# Reading an antibody interface with a nematode galectin

The starting design is an antibody Fv that sits across strands and loops of a galectin from Panagrolaimus davidi. All structures and binding effects here are predicted by computation, and none was measured.

Target sequence: MTHELNVDSTYIRLVRPNDRFSITLTANYQKNIAFRIRADNQMVFVGCKGGMFRKPGENVTVNFFVQSEFDTFKISVDYTEVETAANENPFFGELQPRQELVKIIKIEVHSVDNDN

Starting design: VH: QVQLVQSGAEVKKPGSSVKVSCKASGGTFNLRHTGWVRQAPGQGLEWVGSVFPLYSTTNYARKFQGRVTITADKSSNIAYMELTSLRFEDTAVYYCARNDRQKKKKRRVSSFGYMDVWGQGTTVTVSS VL: QSALTQPPSASGSPGQSVTISCTGTYNEDDDGNTWSWYQQHAGKVPKLMIFEVSNRPSGVPDRFSGSKSGNTASLTVSGLQAEDEADYYCSSADLFDKTGVFGGGTKLTVL

In silico complex, binder last:
């Protein structure tokens, strides 16, 4: 593994009329990791907006529900290392993580027709 | 076609509050952001904030955080912008605008994007 | 001052081309940002002229064009006409945070 946080897919084809999908995030690193999840489409419900991993091999499956028709949108998974003593996710605090220390995974989601 | 009609001009004293309304007709109010932009006399356009009515989610320019509240009434298709603790520098024309990122395909929902339909503006004058 | 820098004025003679620049501090990562341009005649409401860097809304003449290079967006008005005399504002939208910003505006004078 070459990244501190892996996603199981960075390109998702959602075959109509499916309106739900999931992404599994897996920690691959010995350090604590905080993350947040955002979408550039307001009709996308994100089941988990962020969290923290405290040991390697931890994972979370994040569910998504798309409440209207779409052609394409993007998901941004932002993450950063946090100190072992950190109690709060810095992405949701008053002081944001330093931008140069934030790593970003982009995921494309495409709505497609059935090929039948 | 979409039209945005704003409430009338207001004269307010410093320290008071103003609440400007913006009624949308036509289009799909719940599925579009409503943005707010102001323009002081002789000055440029300044983005104030926006609301996405379906979820009542708001985003504000940092300059206005703590003083501005933007809301939407989905049943009446009216967005509101309230600005508190008014100062002389808040004298401006306040515009609402539909913020849209629309494609011409069958998509019904719009993401945040650009302002394609503007209201007529509401003049707010802060004077003693 | 705004995070988007425009020249305060620009001018040209009828028939000429004028380019108005808009330079931001926002990065080369286009995934999270997009650019638009607005025209405002004196005493009138703003009008969208260019969206998503280079697209024209229906009804905007094709002599208005937009482009981008690095952190600089450009609006070009070719075949300049008297009615093009107006203020022009660039705007950048952050698509994930759902926030916007305007440049300071450029007064375009037709000589």
């Amino acid at each position: 593994m070459t990244h501190e946080l892996n996603v199981d897919s960075t390109y998702i084809r959602l075959v109509r009329p499916n309106d739900r999908f999931s992404i599994t995030l897996t920690a691959n690193y010995q350090k604590n990791i905080a993350f947040r999840i955002r979408a550039d489409n307001q009709m996308v419900f994100v089941g988990c907006k962020g969290g923290m991993f405290r040991k390697p091999g931890e994972n979370v499956t994040v569910n998504f529900f798309v409440q209207s028709e779409f052609d394409t949108f993007k998901i941004s998974v932002d993450y950063t290392e946090v100190e072992t003593a950190a109690n709060e996710n810095p992405f949701f605090g008053e002081l944001q993580p330093r931008q140069e220390l934030v790593k970003i995974i982009k995921i494309e989601v495409h709505s497609v027709d059935n090929d039948n | 076609q979409v039209q945005l009609v704003q409430s009338g001009a207001e004269v307010k004293k410093p320290g008071s509050s103003v609440k400007v309304s913006c009624k949308a007709s036509g289009g799909t109010f719940n599925l579009r952001h409503t943005g707010w932009v102001r323009q002081a006399p002789g000055q440029g356009l300044e983005w104030v904030g926006s609301v996405f009515p379906l979820y009542s989610t708001t985003n504000y320019a940092r300059k206005f955080q703590g003083r501005v509240t933007i809301t939407a009434d989905k049943s009446s298709n009216i967005a509101y912008m309230e600005l508190t603790s008014l100062r002389f520098e808040d004298t401006a024309v306040y515009y609402c605008a539909r913020n849209d990122r629309q494609k011409k395909k069958k998509r019904r929902v719009s993401s945040f994007g650009y302002m394609d339909v503007w209201g007529q503006g509401t003049t707010v004058t802060v004077s003693s | 001052q705004s995070a988007l820098t425009q020249p305060p004025s620009a001018s040209g003679s009828p028939g000429q081309s004028v380019t108005i620049s808009c330079t931001g501090t926002y990065n080369e990562d286009d995934d999270g940002n997009t650019w638009s341009w607005y025209q405002q005649h004196a005493g009138k409401v703003p009008k969208l002229m260019i969206f998503e860097v280079s697209n024209r809304p229906s009804g905007v003449p094709d002599r208005f064009s937009g482009s981008k290079s690095g952190n600089t967006a450009s609006l070009t008005v070719s075949g300049l006409q008297a009615e093009d005399e107006a203020d022009y504002y660039c705007s950048s939208a952050d698509l994930f945070d759902k926030t916007g910003v305007f440049g300071g505006g450029t007064k375009l004078t037709v000589l």

Numbering runs sequentially along each chain, not by an antibody scheme. Residues given without a chain name belong to the target.

The heavy chain meets Asp40, Gln42, Met43 and Gln67. Light-chain Phe96 nestles among Arg38, Ala39, Asp40, Lys74, Ile75, Ser76 and Lys106, while light-chain aspartates pair with the basic residues there. Each variant is made from the parent, the best design so far.

## The basic patch and its neighbors

What happens when heavy-chain K106V, at a position without steady contact, joins light-chain D29A, which replaces a salt-bridge partner of the target's Lys106? Predicted affinity is lower, so the parent stays. Neither new residue engages the target, and the missing bridge is the likelier cause.

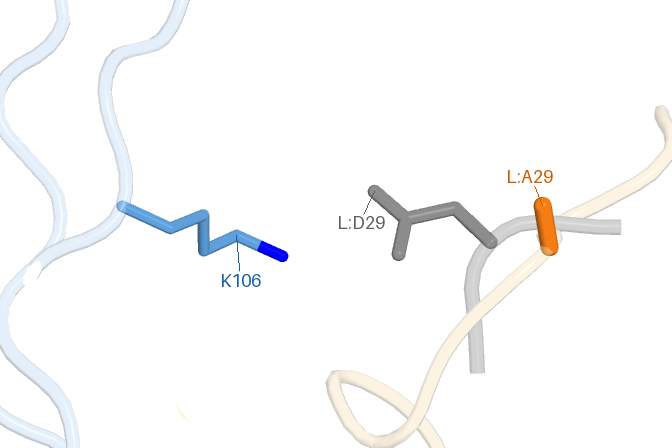
Light-chain D29A beside target Lys106, with the old side chain gray, the new one orange and target residues blue. Only one of the repeated predictions is pictured each time, with dashes for its possible hydrogen bonds; the text follows the consensus of the predictions, so the two can differ.

Heavy-chain Tyr55 hydrogen-bonds to Gln67, and heavy-chain Ser111 to the Asp40 backbone. How do heavy-chain Y55T and S111P fare with light-chain F96L in the basic patch? The predicted loss is large. No reliable pose emerges, so lost hydrogen bonds and aromatic packing are only possible explanations.

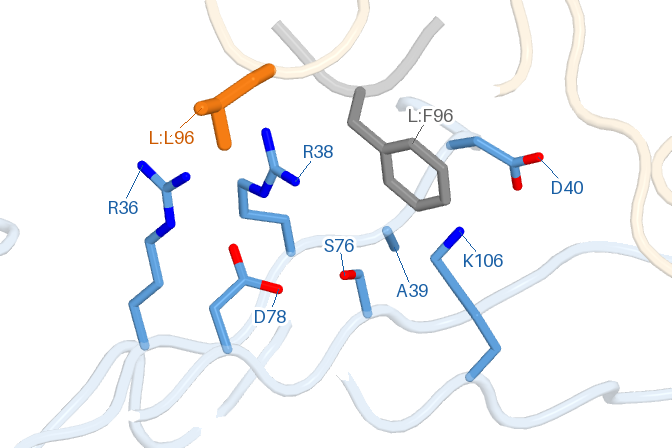
Light-chain F96L, laid onto the parent's pose, with target Arg36, Arg38, Ala39, Asp40, Ser76, Asp78 and Lys106.

What if those aromatics change through heavy-chain Y55S and light-chain F96G, while light-chain D31N neutralizes a salt-bridge partner of Lys74? This variant is expected to be a much weaker binder. It cannot be placed with confidence either, though glycine would plausibly leave the ring's space empty.

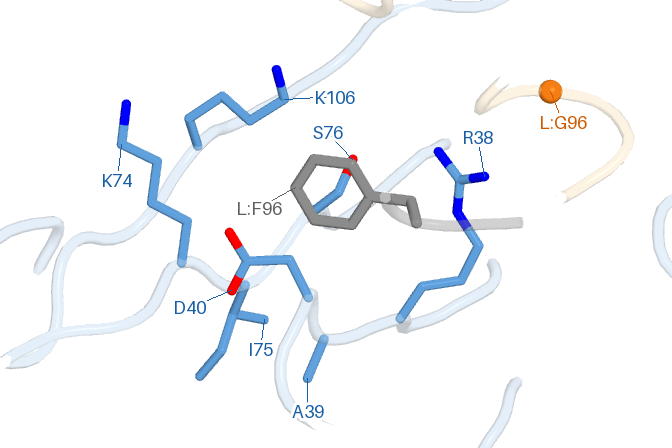
Light-chain F96G, laid onto the parent's pose, with target Arg38, Ala39, Asp40, Lys74, Ile75, Ser76 and Lys106.

## Around Gln42 and Met43

Heavy-chain His33 touches and hydrogen-bonds to Gln42, heavy-chain Tyr55 bonds to Gln67, and heavy-chain Ser110 has no steady partner. What follows from heavy-chain H33P, Y55F and S110N? Predicted binding is improved, and this variant becomes the parent.

Heavy-chain Phe55 rests against Met43, and heavy-chain Asn110 hydrogen-bonds to the Asp40 backbone. Heavy-chain Pro33 only grazes Gln42, and heavy-chain Val109 leaves Met43. A nonpolar ring suits methionine and asparagine reaches farther than serine, so either may contribute.

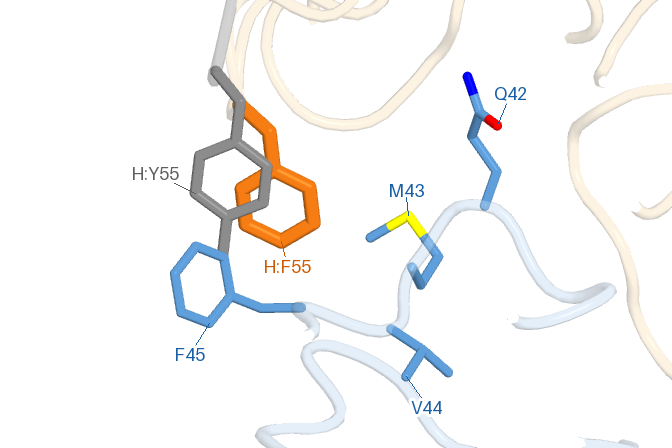
Heavy-chain Y55F, with the old binder laid onto the new pose, near target Gln42, Met43, Val44 and Phe45.

Heavy-chain Phe52 now lies against Gln42 and Met43, while heavy-chain Val109 brushes Asn41. Do heavy-chain F52L and V109K matter? Predicted binding is essentially unchanged, and the parent stays. The lysine skims Phe70, and the leucine retains contact with Gln42, which may be enough here.

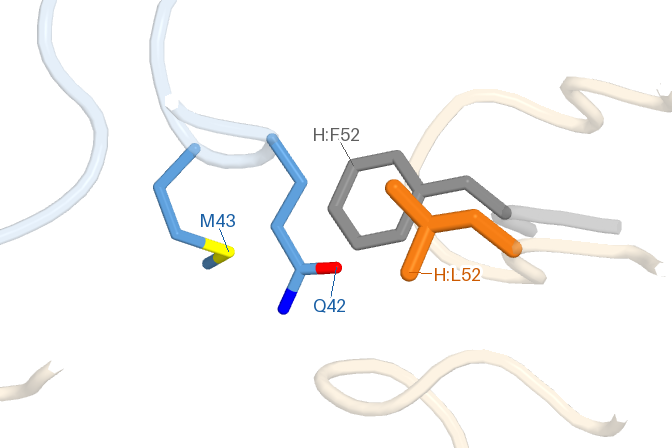
Heavy-chain F52L with target Gln42 and Met43.

Light-chain Lys98 bonds to the Ala39 backbone and leans on Gln42. What does light-chain K98R do alongside heavy-chain V109Y, near Asn41, and heavy-chain K103R, which replaces an unengaged residue? Predicted affinity stays about level, and none is kept. Light-chain Arg98 preserves those contacts and adds a bond to the Asn41 backbone, the tyrosine meets Asn41 and Thr72, and heavy-chain Arg103 remains free. Extra contacts need not bring a predicted gain.

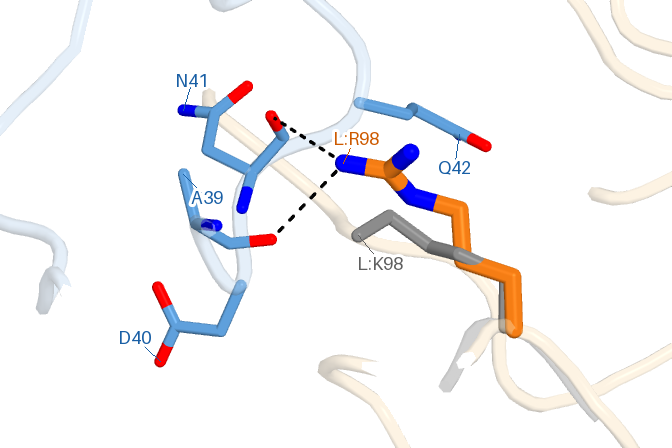
Light-chain K98R with target Ala39, Asp40, Asn41 and Gln42.

And heavy-chain V109K, at the edge of Asn41, paired with heavy-chain Y114I, where the tyrosine has no steady contact? The result is a predicted gain, and both mutations carry forward. The lysine only brushes Asn41 and the isoleucine stays off the target, so their contacts do not explain it. Heavy-chain Ser111 gains a hydrogen bond to Gln42, suggesting an indirect adjustment of the loop.

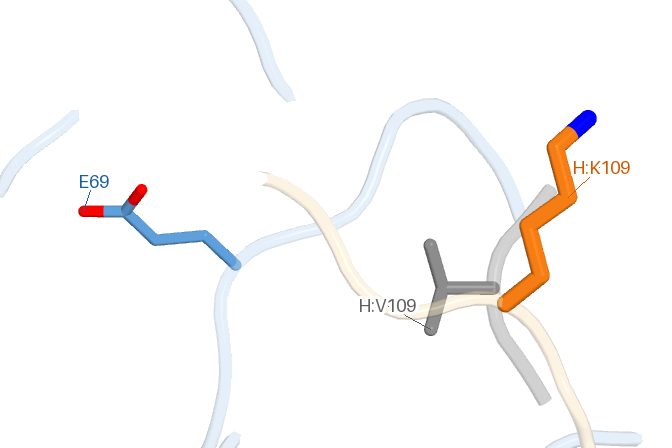
Heavy-chain V109K with target Glu69.

## Arg38 and the third binding loops

In this parent, heavy-chain Pro33 rests on Gln42, heavy-chain Arg108 hydrogen-bonds to Ser68, and light-chain Asp97 pairs with Arg38. Where do heavy-chain P33V and R108D plus light-chain D97S lead? By the model, the variant is far less likely to bind. The pose slides toward Phe45 and Phe65, with the valine on Phe45, the new aspartate grazing Met43 and the serine unengaged. Losing the Arg38 salt bridge may release an anchor.

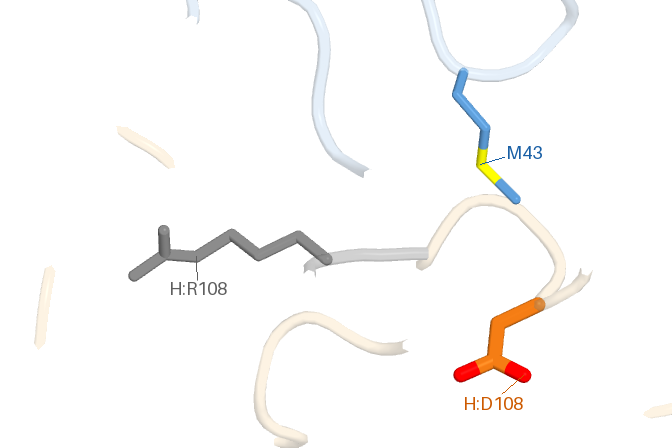
Heavy-chain R108D, with the old binder laid onto the new pose, near target Met43.

How about heavy-chain R108K at that Ser68 contact, with light-chain G100V at a position lacking steady contact? There is no clear predicted gain or loss, so the parent stands. The lysine brushes Phe70, the valine finds no partner, and heavy-chain Ser111 loses its bond to Gln42. Both that bond and the one to Ser68 seem dispensable.

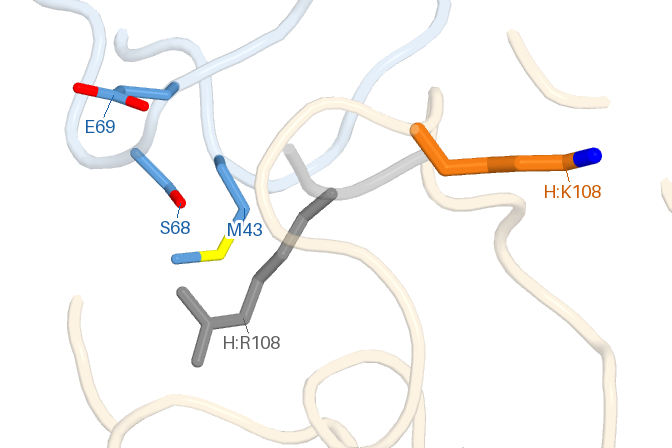
Heavy-chain R108K with target Met43, Ser68 and Glu69.

What comes of combining heavy-chain F52L at Gln42 and Met43, light-chain F96L in the basic patch, and light-chain D97E opposite Arg38? Predicted binding is sharply reduced. In a shifted pose, heavy-chain Leu52 meets Phe45, light-chain Leu96 meets Gln42, and the glutamate has no steady partner. Since heavy-chain F52L was tolerated earlier, suspicion falls on the light-chain mutations.

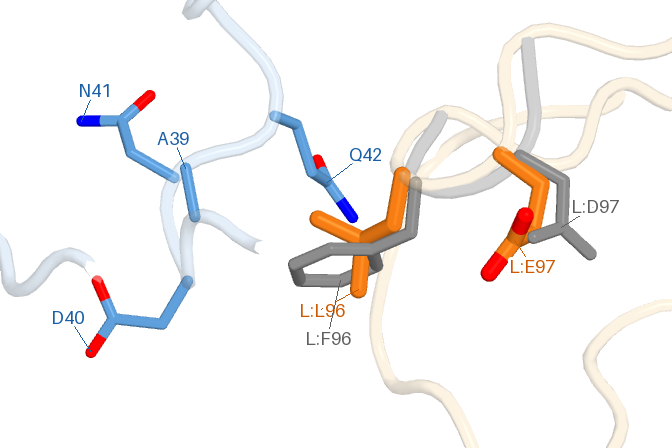
Light-chain F96L and D97E, with the old binder laid onto the new pose, near target Ala39, Asp40, Asn41 and Gln42.

Suppose light-chain F96L instead accompanies light-chain D29E, at the Lys106 bridge, and heavy-chain S111T, at the Gln42 hydrogen bond. What then? Predicted affinity is much lower. The binder shifts, leaving the leucine skimming Ala39 and Asp40, the threonine skimming Gln42 and Met43, and the glutamate unpaired. Leucine may be unable to replace a broad, flat ring, although no variant tests it alone.

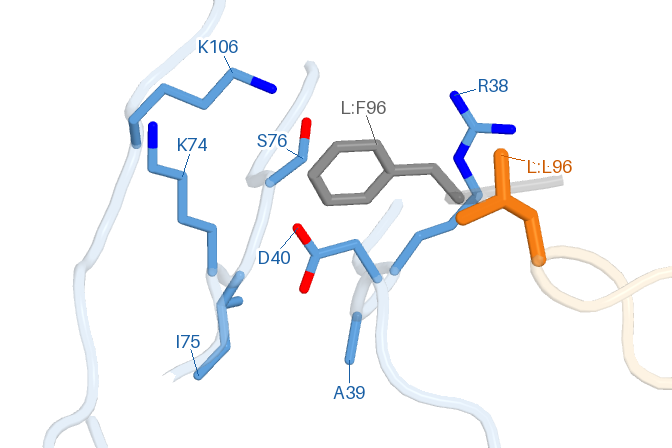
Light-chain F96L with target Arg38, Ala39, Asp40, Lys74, Ile75, Ser76 and Lys106.

## The light-chain acids

Neither light-chain Glu28 nor light-chain Gly32 steadily touches the target. What do light-chain E28D and G32D bring? This variant is expected to be a stronger binder and becomes the parent.

Light-chain Asp28 stays free, but light-chain Asp32 takes over the Lys106 bridge from light-chain Asp29. Lys74 loses light-chain Asp31 and gains a hydrogen bond with the backbone of light-chain Asp30. The acidic loop may now fit the basic patch more comfortably.

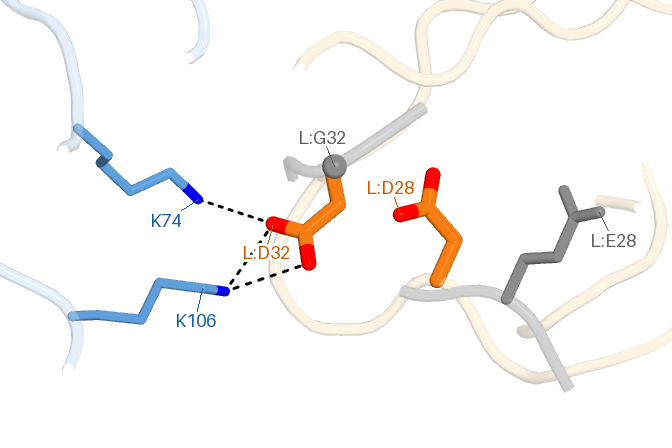
Light-chain G32D and E28D with target Lys74 and Lys106.

What if heavy-chain K103P replaces an unengaged lysine while light-chain D97I replaces the partner of Arg38? A large predicted loss follows. The proline meets Ser68, the isoleucine makes no steady contact, and the pose moves toward Phe45 and Phe65. A nonpolar side chain cannot balance arginine's charge, which again points to the missing bridge.

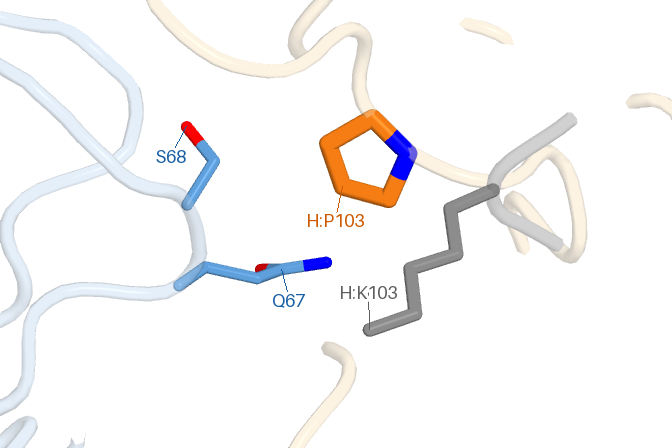
Heavy-chain K103P, with the old binder laid onto the new pose, near target Gln67 and Ser68.

## The heavy-chain aromatics

Heavy-chain Phe55 covers Met43 and Phe45, and light-chain Leu95 sits against Asp40. How do heavy-chain F55L and light-chain L95R turn out? Predicted binding is greatly reduced. The pose shifts, bringing the new leucine to Phe45, Val46, Gly47, Asn63 and Phe64, and the arginine to Gln42. Either mutation could have unsettled the original fit.

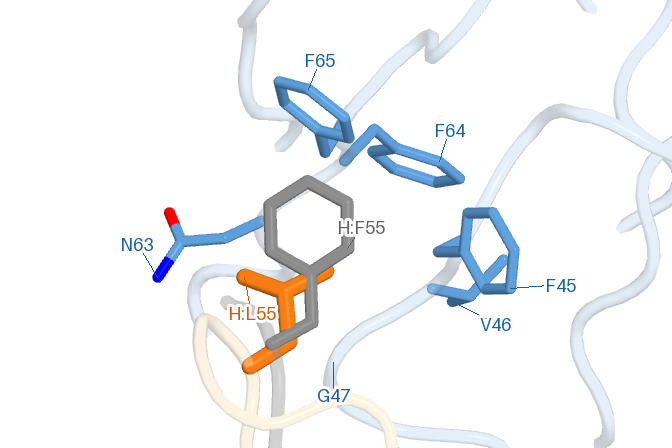
Heavy-chain F55L, with the old binder laid onto the new pose, near target Phe45, Val46, Gly47, Asn63, Phe64 and Phe65.

What about heavy-chain F55L, at the same Met43 and Phe45 contact, with heavy-chain F112L, whose original ring grazes Gln42? By the model, binding is far less likely, and no dependable pose appears. The mutation shared with the previous variant suggests that heavy-chain position 55 favors a ring.

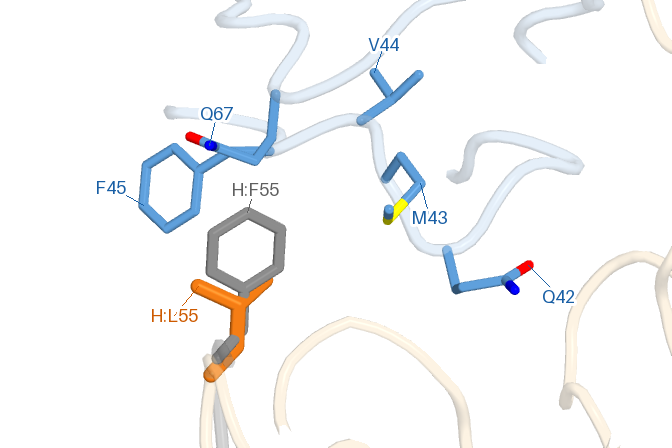
Heavy-chain F55L, laid onto the parent's pose, with target Gln42, Met43, Val44, Phe45 and Gln67.

What happens with heavy-chain F52N, at Gln42 and Met43, and heavy-chain K106H, where the lysine brushes Glu69? Predicted affinity is about the same, and the parent is retained. The asparagine hydrogen-bonds to the Gln42 backbone, and the histidine skims Asp71. Heavy-chain Leu54 replaces heavy-chain Leu31 on Met43 and heavy-chain Phe55 reaches Val44, perhaps compensating for the lost ring.

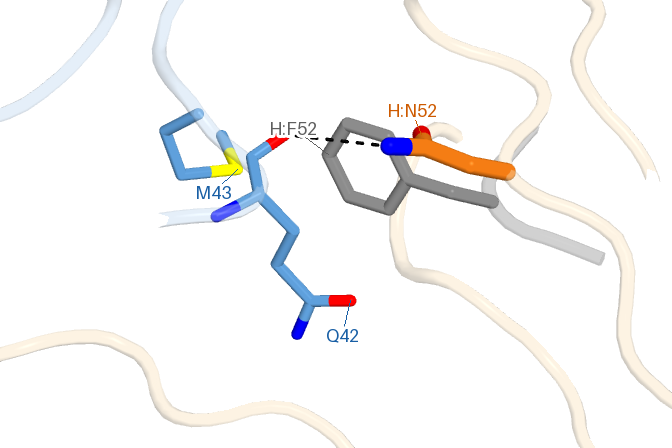
Heavy-chain F52N with target Gln42 and Met43.

## The whole interface

The best design carries heavy-chain H33P, Y55F, V109K, S110N and Y114I with light-chain E28D and G32D. Its interface is confidently modelled, and it is expected to be a much stronger binder than the start.

Final design: VH: QVQLVQSGAEVKKPGSSVKVSCKASGGTFNLRPTGWVRQAPGQGLEWVGSVFPLFSTTNYARKFQGRVTITADKSSNIAYMELTSLRFEDTAVYYCARNDRQKKKKRRKNSFGIMDVWGQGTTVTVSS VL: QSALTQPPSASGSPGQSVTISCTGTYNDDDDDNTWSWYQQHAGKVPKLMIFEVSNRPSGVPDRFSGSKSGNTASLTVSGLQAEDEADYYCSSADLFDKTGVFGGGTKLTVL

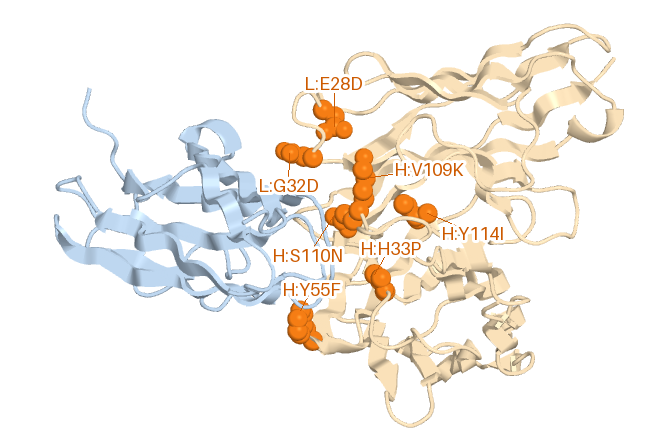
The final complex, with the target pale blue, the binder pale orange and side chains that differ from the start as orange spheres.

The predictions favor a phenylalanine at light-chain position 96, seated in the basic patch and flanked by acids: light-chain Asp97 for Arg38, and light-chain Asp30 and light-chain Asp32 for Lys106. They also favor heavy-chain Phe55 against Met43 and Phe45, and hydrogen-bond donors for the target backbone, namely heavy-chain Asn110 and lysine or arginine at light-chain position 98. Heavy-chain positions 52 and 109 accept varied side chains.

Because mutations came in groups, these preferences are inferences. Still, the predictions argue against shrinking the rings at light-chain position 96 or heavy-chain position 55, replacing light-chain Asp97, or removing an acidic partner of the target's Lys106 without supplying another.